# A helical minibinder for a Rhodobacterales diacylglyceryl transferase

Target sequence: MLDNDETDPLEIVENLAEKRDWEFNRIGDDHVAIVIEGLWRNYFMSLSKSHMADGMIKLVCTFELVAKEKYSDKLYEVLNLINQEVWIGSFSYCQEKELIMFRYGVSFTEILNPTYEQMSNLLEKSFEYCERYYPVFQMVYSGKSNVMDALDLVLGVTNGEA

Starting binder, 82 residues: SLSEGEREARRKLAEGFIEILGRPVEEKIRDIRREGDDEEARRRIDDLRRQFERFARRVLRRLGLPIDERARRFLERVLRAL

Modelled complex:
Amino acid sequence: MLDNDETDPLEIVENLAEKRDWEFNRIGDDHVAIVIEGLWRNYFMSLSKSHMADGMIKLVCTFELVAKEKYSDKLYEVLNLINQEVWIGSFSYCQEKELIMFRYGVSFTEILNPTYEQMSNLLEKSFEYCERYYPVFQMVYSGKSNVMDALDLVLGVTNGEA
Amino acid sequence: SLSEGEREARRKLAEGFIEILGRPVEEKIRDIRREGDDEEARRRIDDLRRQFERFARRVLRRLGLPIDERARRFLERVLRAL
């Protein structure tokens, strides 16, 4: 029985994945892995409890980019610009695995656990950011677009010019 | 209003963007077909095609391009390639 009607946040995540018909696996007592089918790719989302700091939940969501060519050196520029646009978390690129990673860490107090809705919003926003920004990463990685043109098409920052 | 040159430049940008972004969608659809050819797979593929078409139309609109006959023919060609 939880102390103050707490629900295990990873159990909430499992329930959310079940309701969304997302494939998921619970790994031990501190990790849930989820596969989410998006338009562009399947996103591999990992939620874990920190072993070192109580009340910490870490989300990592990864996807690959599609290209036979080497990555564009402009990818680091677009990472910087996109990270200025997001409200939570950040994107990074792991060159060795050729993966974009979205990472977000959340700290809750000892006497509060995240609610079902807070966990739902965390998963939804993380998925939304991956879906929203994938086209920007992909266009820049392919070497077919400069950073600002790709951002303009996705974010609609060019408005009213007609 | 856009000049003819500006409109043509925006159209080329949009078409290039849409064609390149069709490749990951095509790969995903190919993977779904590899997993199986049942009704669930077909529903997933149809849904992806509709989502991609909506995205492509948004790109055109954001660049101030009409969904005219040229745009419709282009979209039909790209969607058939998926």
């Amino acid at each position: 029985m939880l102390d103050n009607d707490e629900t295990d946040p990873l159990e909430i995540v499992e329930n959310l994945a079940e309701k969304r018909d997302w494939e998921f696996n619970r790994i031990g007592d501190d990790h849930v892995a989820i596969v989410i089918e998006g338009l562009w790719r399947n996103y591999f989302m990992s939620l874990s409890k920190s072993h070192m700091a109580d009340g910490m939940i870490k989300l990592v969501c990864t996807f690959e980019l599609v290209a036979k060519e080497k990555y564009s050196d402009k990818l680091y520029e677009v990472l910087n610009l996109i990270n200025q646009e997001v409200w939570i978390g950040s994107f990074s690129y792991c060159q060795e695995k050729e993966l974009i990673m979205f990472r977000y860490g959340v700290s809750f107090t000892e006497i509060l656990n995240p609610t079902y809705e807070q966990m739902s919003n965390l998963l939804e926003k993380s998925f939304e950011y991956c879906e929203r920004y994938y086209p920007v990463f992909q266009m820049v990685y392919s070497g077919k677009s400069n950073v600002m043109d790709a951002l303009d098409l996705v974010l609609g920052v060019t408005n009213g010019e007609a | 209003s856009l000049s003819e040159g500006e409109r043509e430049a925006r159209r080329k940008l949009a078409e290039g963007f849409i064609e390149i972004l069709g490749r990951p969608v095509e790969e995903k659809i190919r993977d779904i077909r590899r997993e199986g050819d049942d009704e669930e797979a077909r529903r997933r593929i149809d849904d992806l095609r509709r989502q991609f078409e909506r995205f492509a139309r948004r790109v055109l609109r954001r660049l101030g391009l009409p969904i005219d006959e040229r745009a419709r023919r282009f979209l039909e060609r790209v969607l058939r390639a998926l």

Two binder helices meet the site. On one side, the target presents a loop running from Gly38 through Leu39 and Trp40 to Arg41, flanked by Glu37 and Asn42. On the other lies a largely nonpolar helical surface that includes its Tyr134, Pro135, Met139, Ala150 and Leu153.

All structures and binding outcomes here come from prediction, with no experimental measurement. Each mutant is compared with the reference, the best design up to that point, and substitutions always refer to the binder.

## Around the target's Trp40 loop

The mutant Lys28→Val/Phe55→Lys is computed to be strongly unfavorable. In the starting design, Lys28 hydrogen-bonds to the target's Gly38 backbone and Asn42, while Phe55 lies against target Trp40 and Pro135. Valine cannot make those side-chain bonds, and lysine brings charge to a nonpolar patch. Either could matter, but the mutant has no reliable binding geometry to inspect.

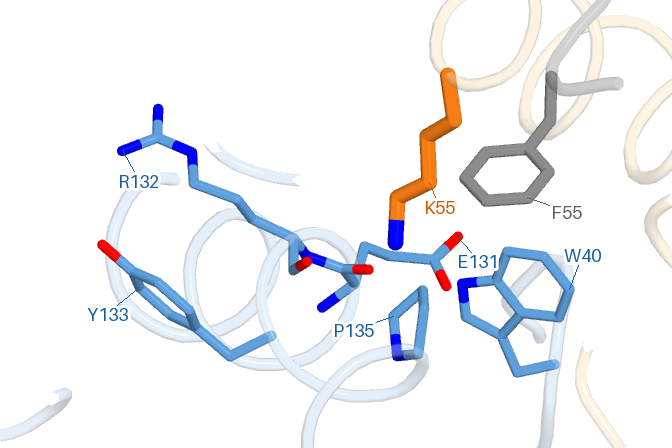
Phe55→Lys, overlaid on the earlier design's pose near target Trp40 and Pro135, with the old side chain gray, the new one orange and target residues blue. The close-ups each come from a single predicted structure, whose polar contacts are dashed; only those that persist from model to model count as bonds in the text.

Glu27→Gln/Arg44→Ile is computed to be unfavorable. Binder Glu27 and Arg44 form salt bridges with target Arg41 and Glu37, respectively, and neither replacement keeps a stable contact. Losing charge pairing at the loop's edges is a plausible cause, though the two effects cannot be separated.

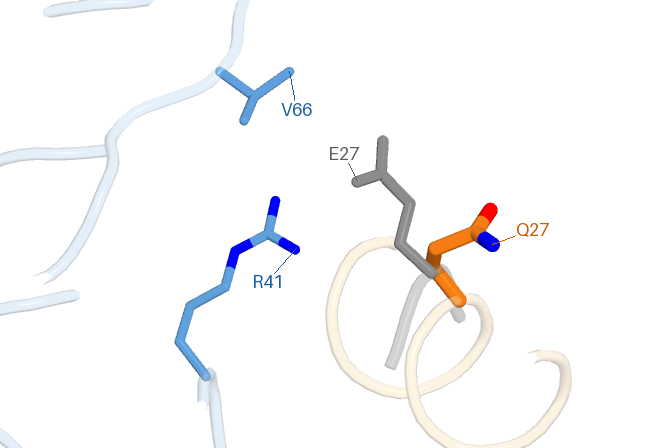
Glu27→Gln with target Arg41 and Val66.

The single substitution Gln51→Met is computed to be favorable, and the mutant becomes the reference. Both side chains rest on target Leu39, so the partner is unchanged. Methionine's flexible, nonpolar chain probably suits a leucine neighbor better than an amide, which prefers water or a hydrogen-bonding partner.

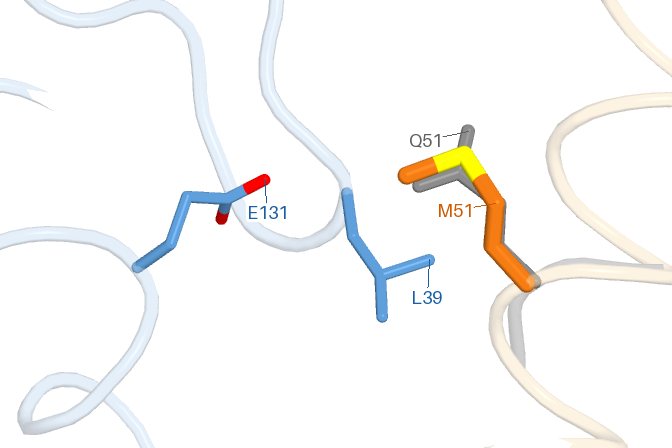
Gln51→Met with target Leu39 and Glu131.

For Gly16→Glu/Lys28→Asn, the change is computed to be favorable, and both substitutions are kept. Glu16 reaches target Lys144, whereas glycine had no persistent contact. Asn28 gives up the salt bridge that lysine makes to target Glu37 in the reference, but hydrogen-bonds to the backbone of both Gly38 and Leu39 and touches Trp40. A short amide may fit this loop well; replacing glycine may also steady the binder's helix.

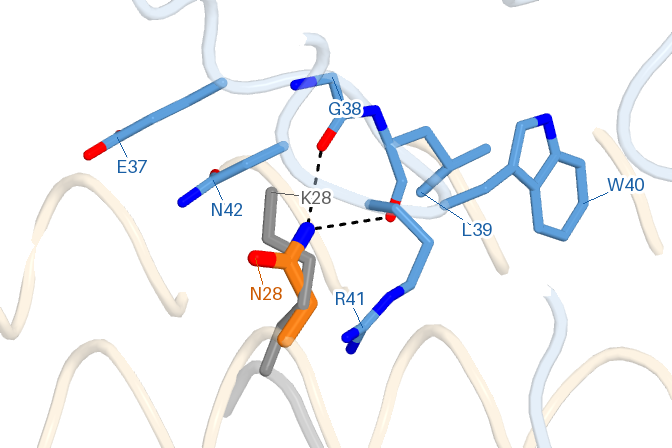
Lys28→Asn beside the target segment from Glu37 to Asn42.

Phe55→Ala/Arg62→Asp is computed to be strongly unfavorable. The phenylalanine ring covers target Trp40, Pro135 and Val157, while alanine only grazes Leu39 and Trp40. The arginine lies along target Leu153, Gly156 and Val157, while aspartate just brushes Val157 and Thr158. Shortening both side chains probably leaves too much nonpolar surface uncovered.

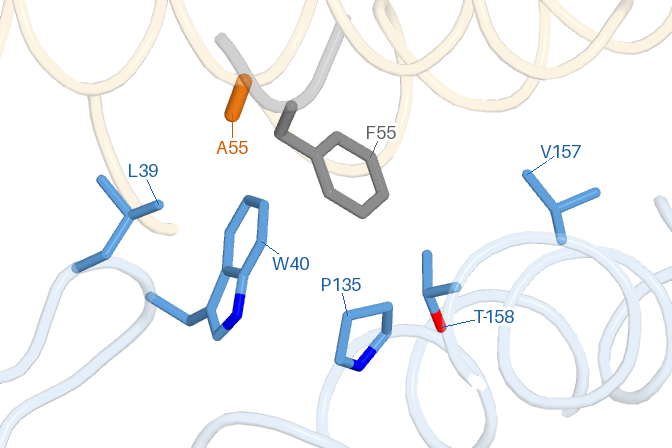
Phe55→Ala with target Leu39, Trp40, Pro135 and Val157.

The pair Pro24→Asn/Asp31→Tyr is also computed to be strongly unfavorable. Pro24 nestles among target Trp40, Arg41, Tyr134 and Gln138. Asparagine hydrogen-bonds to the Trp40 backbone and to Tyr134 but loses the other partners, and Tyr31 lacks even aspartate's faint contact with Arg41. The added hydrogen bonds apparently do not make up for the lost fit or charge.

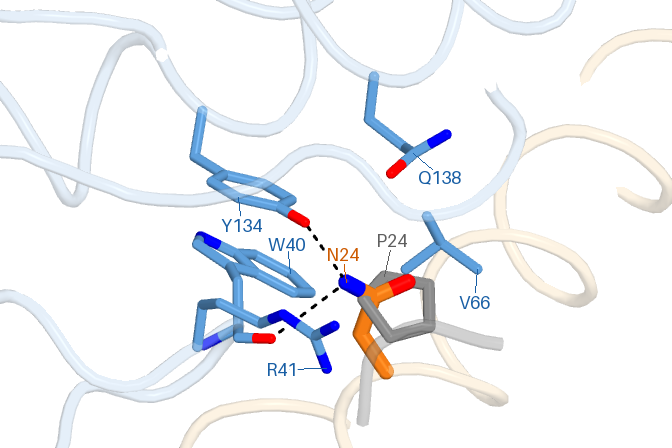
Pro24→Asn among target Trp40, Arg41, Tyr134 and Gln138.

## The rim and the nonpolar face

Leu13→Phe/Glu40→Arg is computed to be favorable and supplies the new reference. Neither original residue holds a lasting contact. Phe13 now rests on target Asp149 and Leu153, and binder Arg40 forms a salt bridge with target Asp21. Nearby, binder Arg44 gains hydrogen bonds to the backbone of target Glu37 and Gly38. The interface extends at both ends, and either extension could explain the gain.

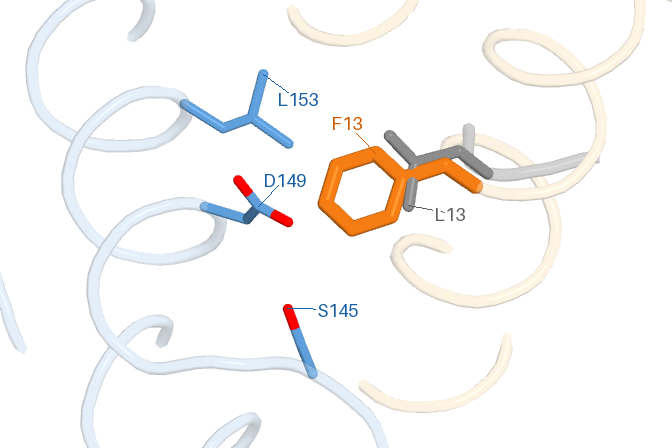
Leu13→Phe with target Ser145, Asp149 and Leu153.

With Glu27→Gln/Phe55→Trp, the result is computed to be favorable, and both are carried forward. Trp55 keeps target Trp40 and Pro135 as partners, though not Val157; its broader ring may cover them better. Gln27 still touches target Arg41, whose salt bridge passes to binder Asp31. Glutamine at position 27 also appeared in an unfavorable mutant, so its effect may depend on context, or the earlier loss may have come from Arg44→Ile.

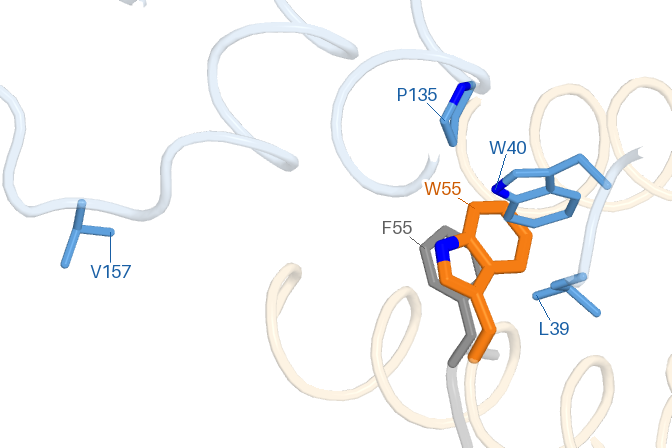
Phe55→Trp with target Leu39, Trp40, Pro135 and Val157.

Gln27→Met/Val59→Arg is computed to be strongly unfavorable. Position 27 exchanges target Arg41 for Val66. Arg59 retains valine's contact with target Leu153 and adds a hydrogen bond to its backbone, but binder Phe13 shifts off Asn146 and Ala150. A long, charged side chain may be hard to accommodate where a compact valine sits.

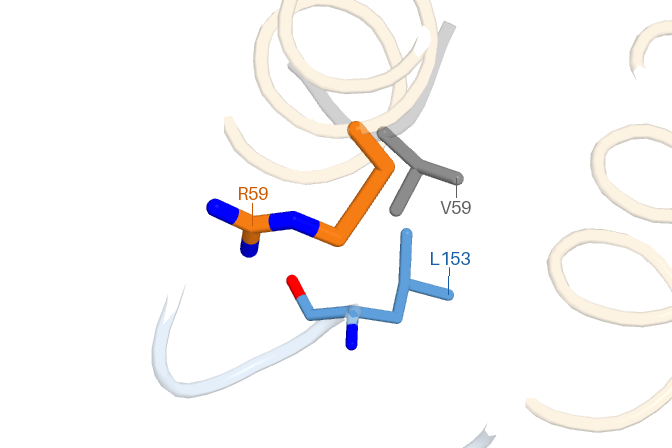
Val59→Arg beside target Leu153.

## The Glu37–Leu39 edge

The mutant Arg44→Lys/Leu48→Tyr is computed to be about neutral, and the reference stays. Lysine preserves the salt bridge to target Glu37 but drops arginine's backbone hydrogen bonds. Tyrosine keeps leucine's contact with target Leu39 and adds a bond to the Gly38 backbone, which binder Asn28 releases. These gains and losses may roughly cancel.

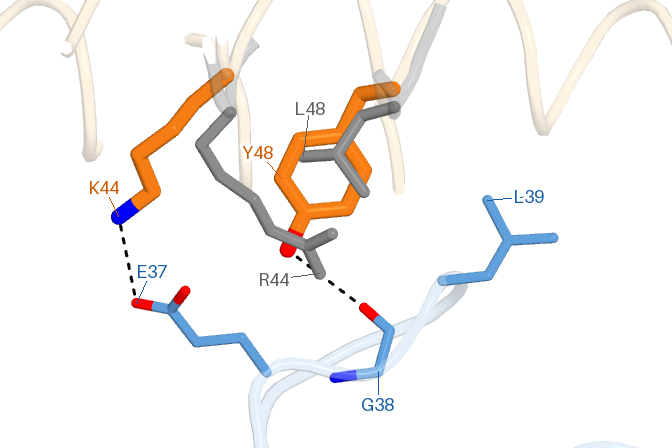
Arg44→Lys/Leu48→Tyr with target Glu37, Gly38 and Leu39.

## From Trp40 across to Leu153

Leu21→Met/Leu63→Asn is computed to be strongly unfavorable. Met21 retains leucine's target partners, Trp40, Tyr134, Pro135 and Gln138, and adds Met139. Asn63, however, no longer engages target Leu153. That lost nonpolar contact is the more visible defect, although a cost from methionine's different shape cannot be excluded.

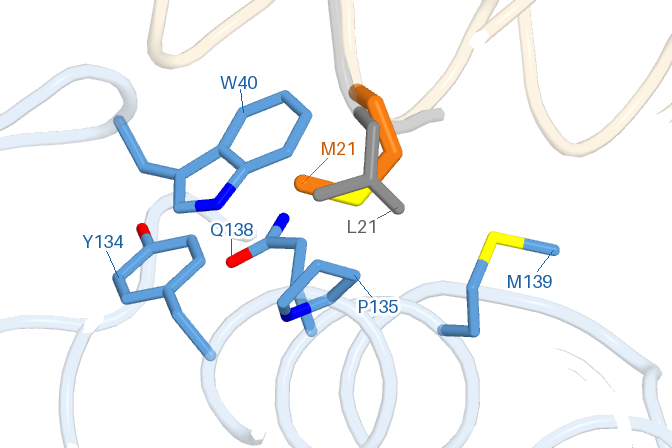
Leu21→Met with target Trp40, Tyr134, Pro135, Gln138 and Met139.

For Phe17→Pro/Arg62→Phe, the outcome is computed to be unfavorable. Phe17 spans target Pro135, Met139, Ala150 and Leu153; proline keeps only Met139 and Leu153 and, lacking a backbone NH, may distort the helix. Phe62 reaches target Gly156 and Val157 as well as arginine's partner Leu153, but any benefit is insufficient in this pairing.

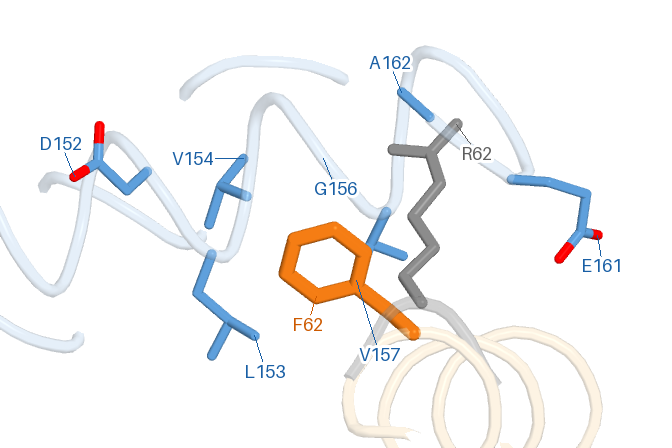
Arg62→Phe with target Leu153, Gly156 and Val157.

Phe52→Asn/Leu63→Tyr is computed to be strongly unfavorable. Asn52 loses the contact that phenylalanine makes with target Trp40. Tyr63 stays on target Leu153, but binder Phe13 leaves Asn146, Asp149 and Ala150. Uncovering the tryptophan and crowding the helical face are both possible explanations.

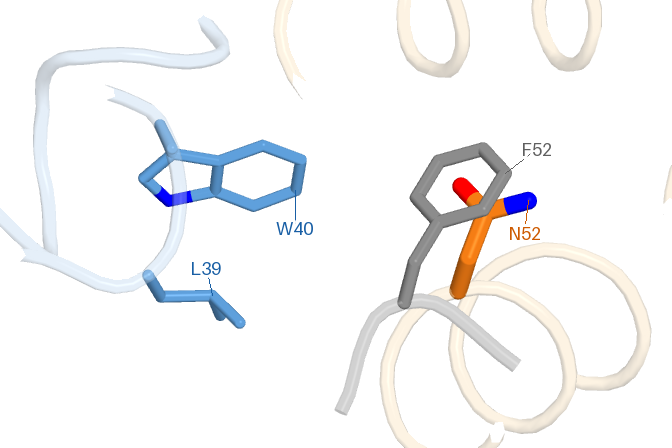
Phe52→Asn with target Leu39 and Trp40.

## Beside Arg41 and Trp40

On its own, Gln27→Met is computed to be essentially neutral and is not adopted. The side chain again trades target Arg41 for Val66, with no other contact changes. This suggests that Val59→Arg was mainly responsible for the large loss when the two were combined.

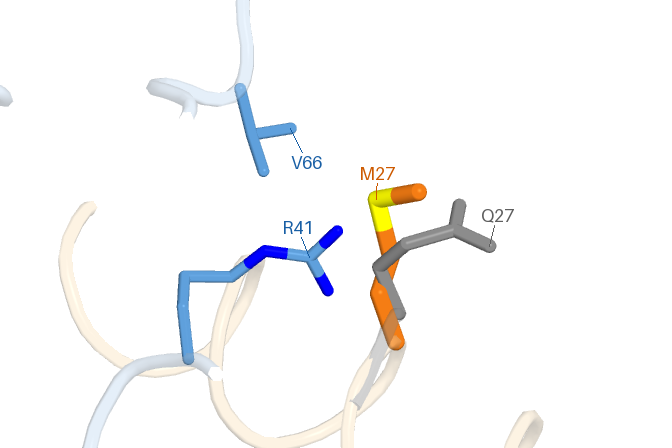
Gln27→Met with target Arg41 and Val66.

The combination Leu21→Phe/Arg40→Tyr is computed to be strongly unfavorable. In the reference, Leu21 fits between the target's Trp40 and its Tyr134–Gln138 helix, and Arg40 pairs with target Asp21. Phenylalanine may be too bulky, and tyrosine cannot form the salt bridge. The prediction settles on no dependable arrangement, so contacts cannot confirm either idea.

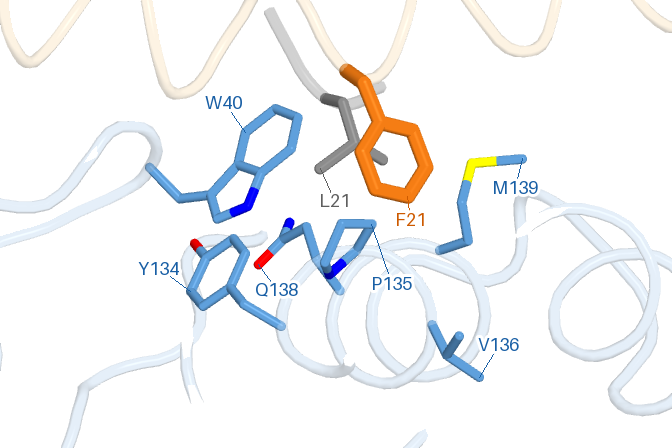
Leu21→Phe with target Trp40, Tyr134, Pro135 and Gln138.

Leu21→Val/Asn28→Tyr is computed to be strongly unfavorable. The shorter valine keeps target Trp40 and Pro135 but loses Tyr134 and Gln138. Tyr28 lies against target Trp40, Arg41 and Asn42 and hydrogen-bonds to Asn42, giving up asparagine's bonds to the Gly38 and Leu39 backbone. Both a looser central fit and weaker anchoring of the loop may contribute.

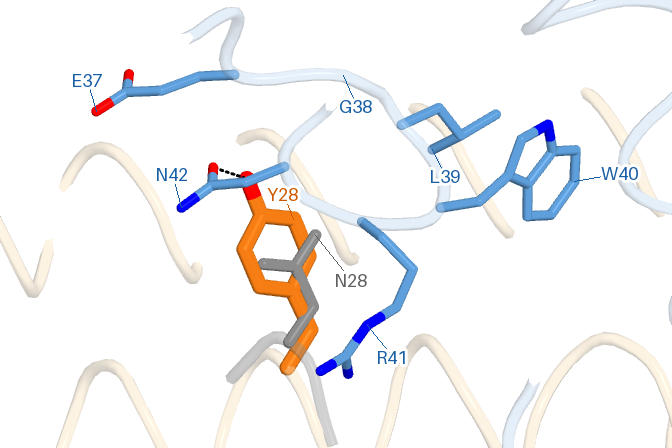
Asn28→Tyr beside the target segment from Glu37 to Asn42.

## The resulting interface

The best design carries Leu13→Phe/Gly16→Glu/Glu27→Gln/Lys28→Asn/Glu40→Arg/Gln51→Met/Phe55→Trp. Relative to the start, it is computed to be strongly favorable, with a confidently predicted interface. Glu16 no longer shows a steady target contact in this model.

Final binder: SLSEGEREARRKFAEEFIEILGRPVEQNIRDIRREGDDERARRRIDDLRRMFERWARRVLRRLGLPIDERARRFLERVLRAL

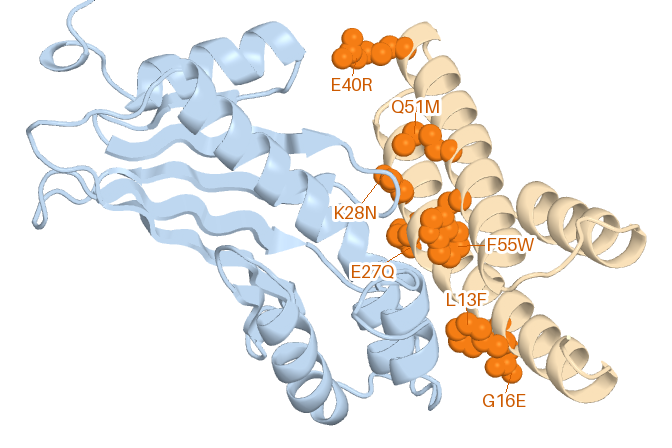
The whole complex, with the target pale blue, the binder pale orange and side chains that differ from the start as orange spheres.

The predictions favor continuous nonpolar coverage from the target's Leu39 and Trp40 across to Leu153. Binder Leu48 and Met51 cover Leu39, with methionine the only gain isolated by a single substitution. Aromatic rings at binder positions 52 and 55 meet Trp40, and those at 13 and 17 meet the helical face. Leu21 and Pro24 fit between these regions, while Val59 and Leu63 flank target Leu153. Every mutant that replaces Leu21 fares much worse, though each also carries another substitution.

Around this core, the predictions favor polar groups with specific partners: a short amide at binder position 28 for the Gly38–Leu39 backbone, positive residues at 40 and 44 for target Asp21 and Glu37, and an acid at 31 for target Arg41. Position 27 accepts glutamine or methionine, and Lys44 with Tyr48 is tolerated.

The changes to avoid, judging mostly from paired substitutions, are charge at binder positions 55 or 59, small or polar replacements at 52, 55 or 63, and proline at 17. In these models, an extra hydrogen bond does not rescue a mutant that disturbs the nonpolar fit.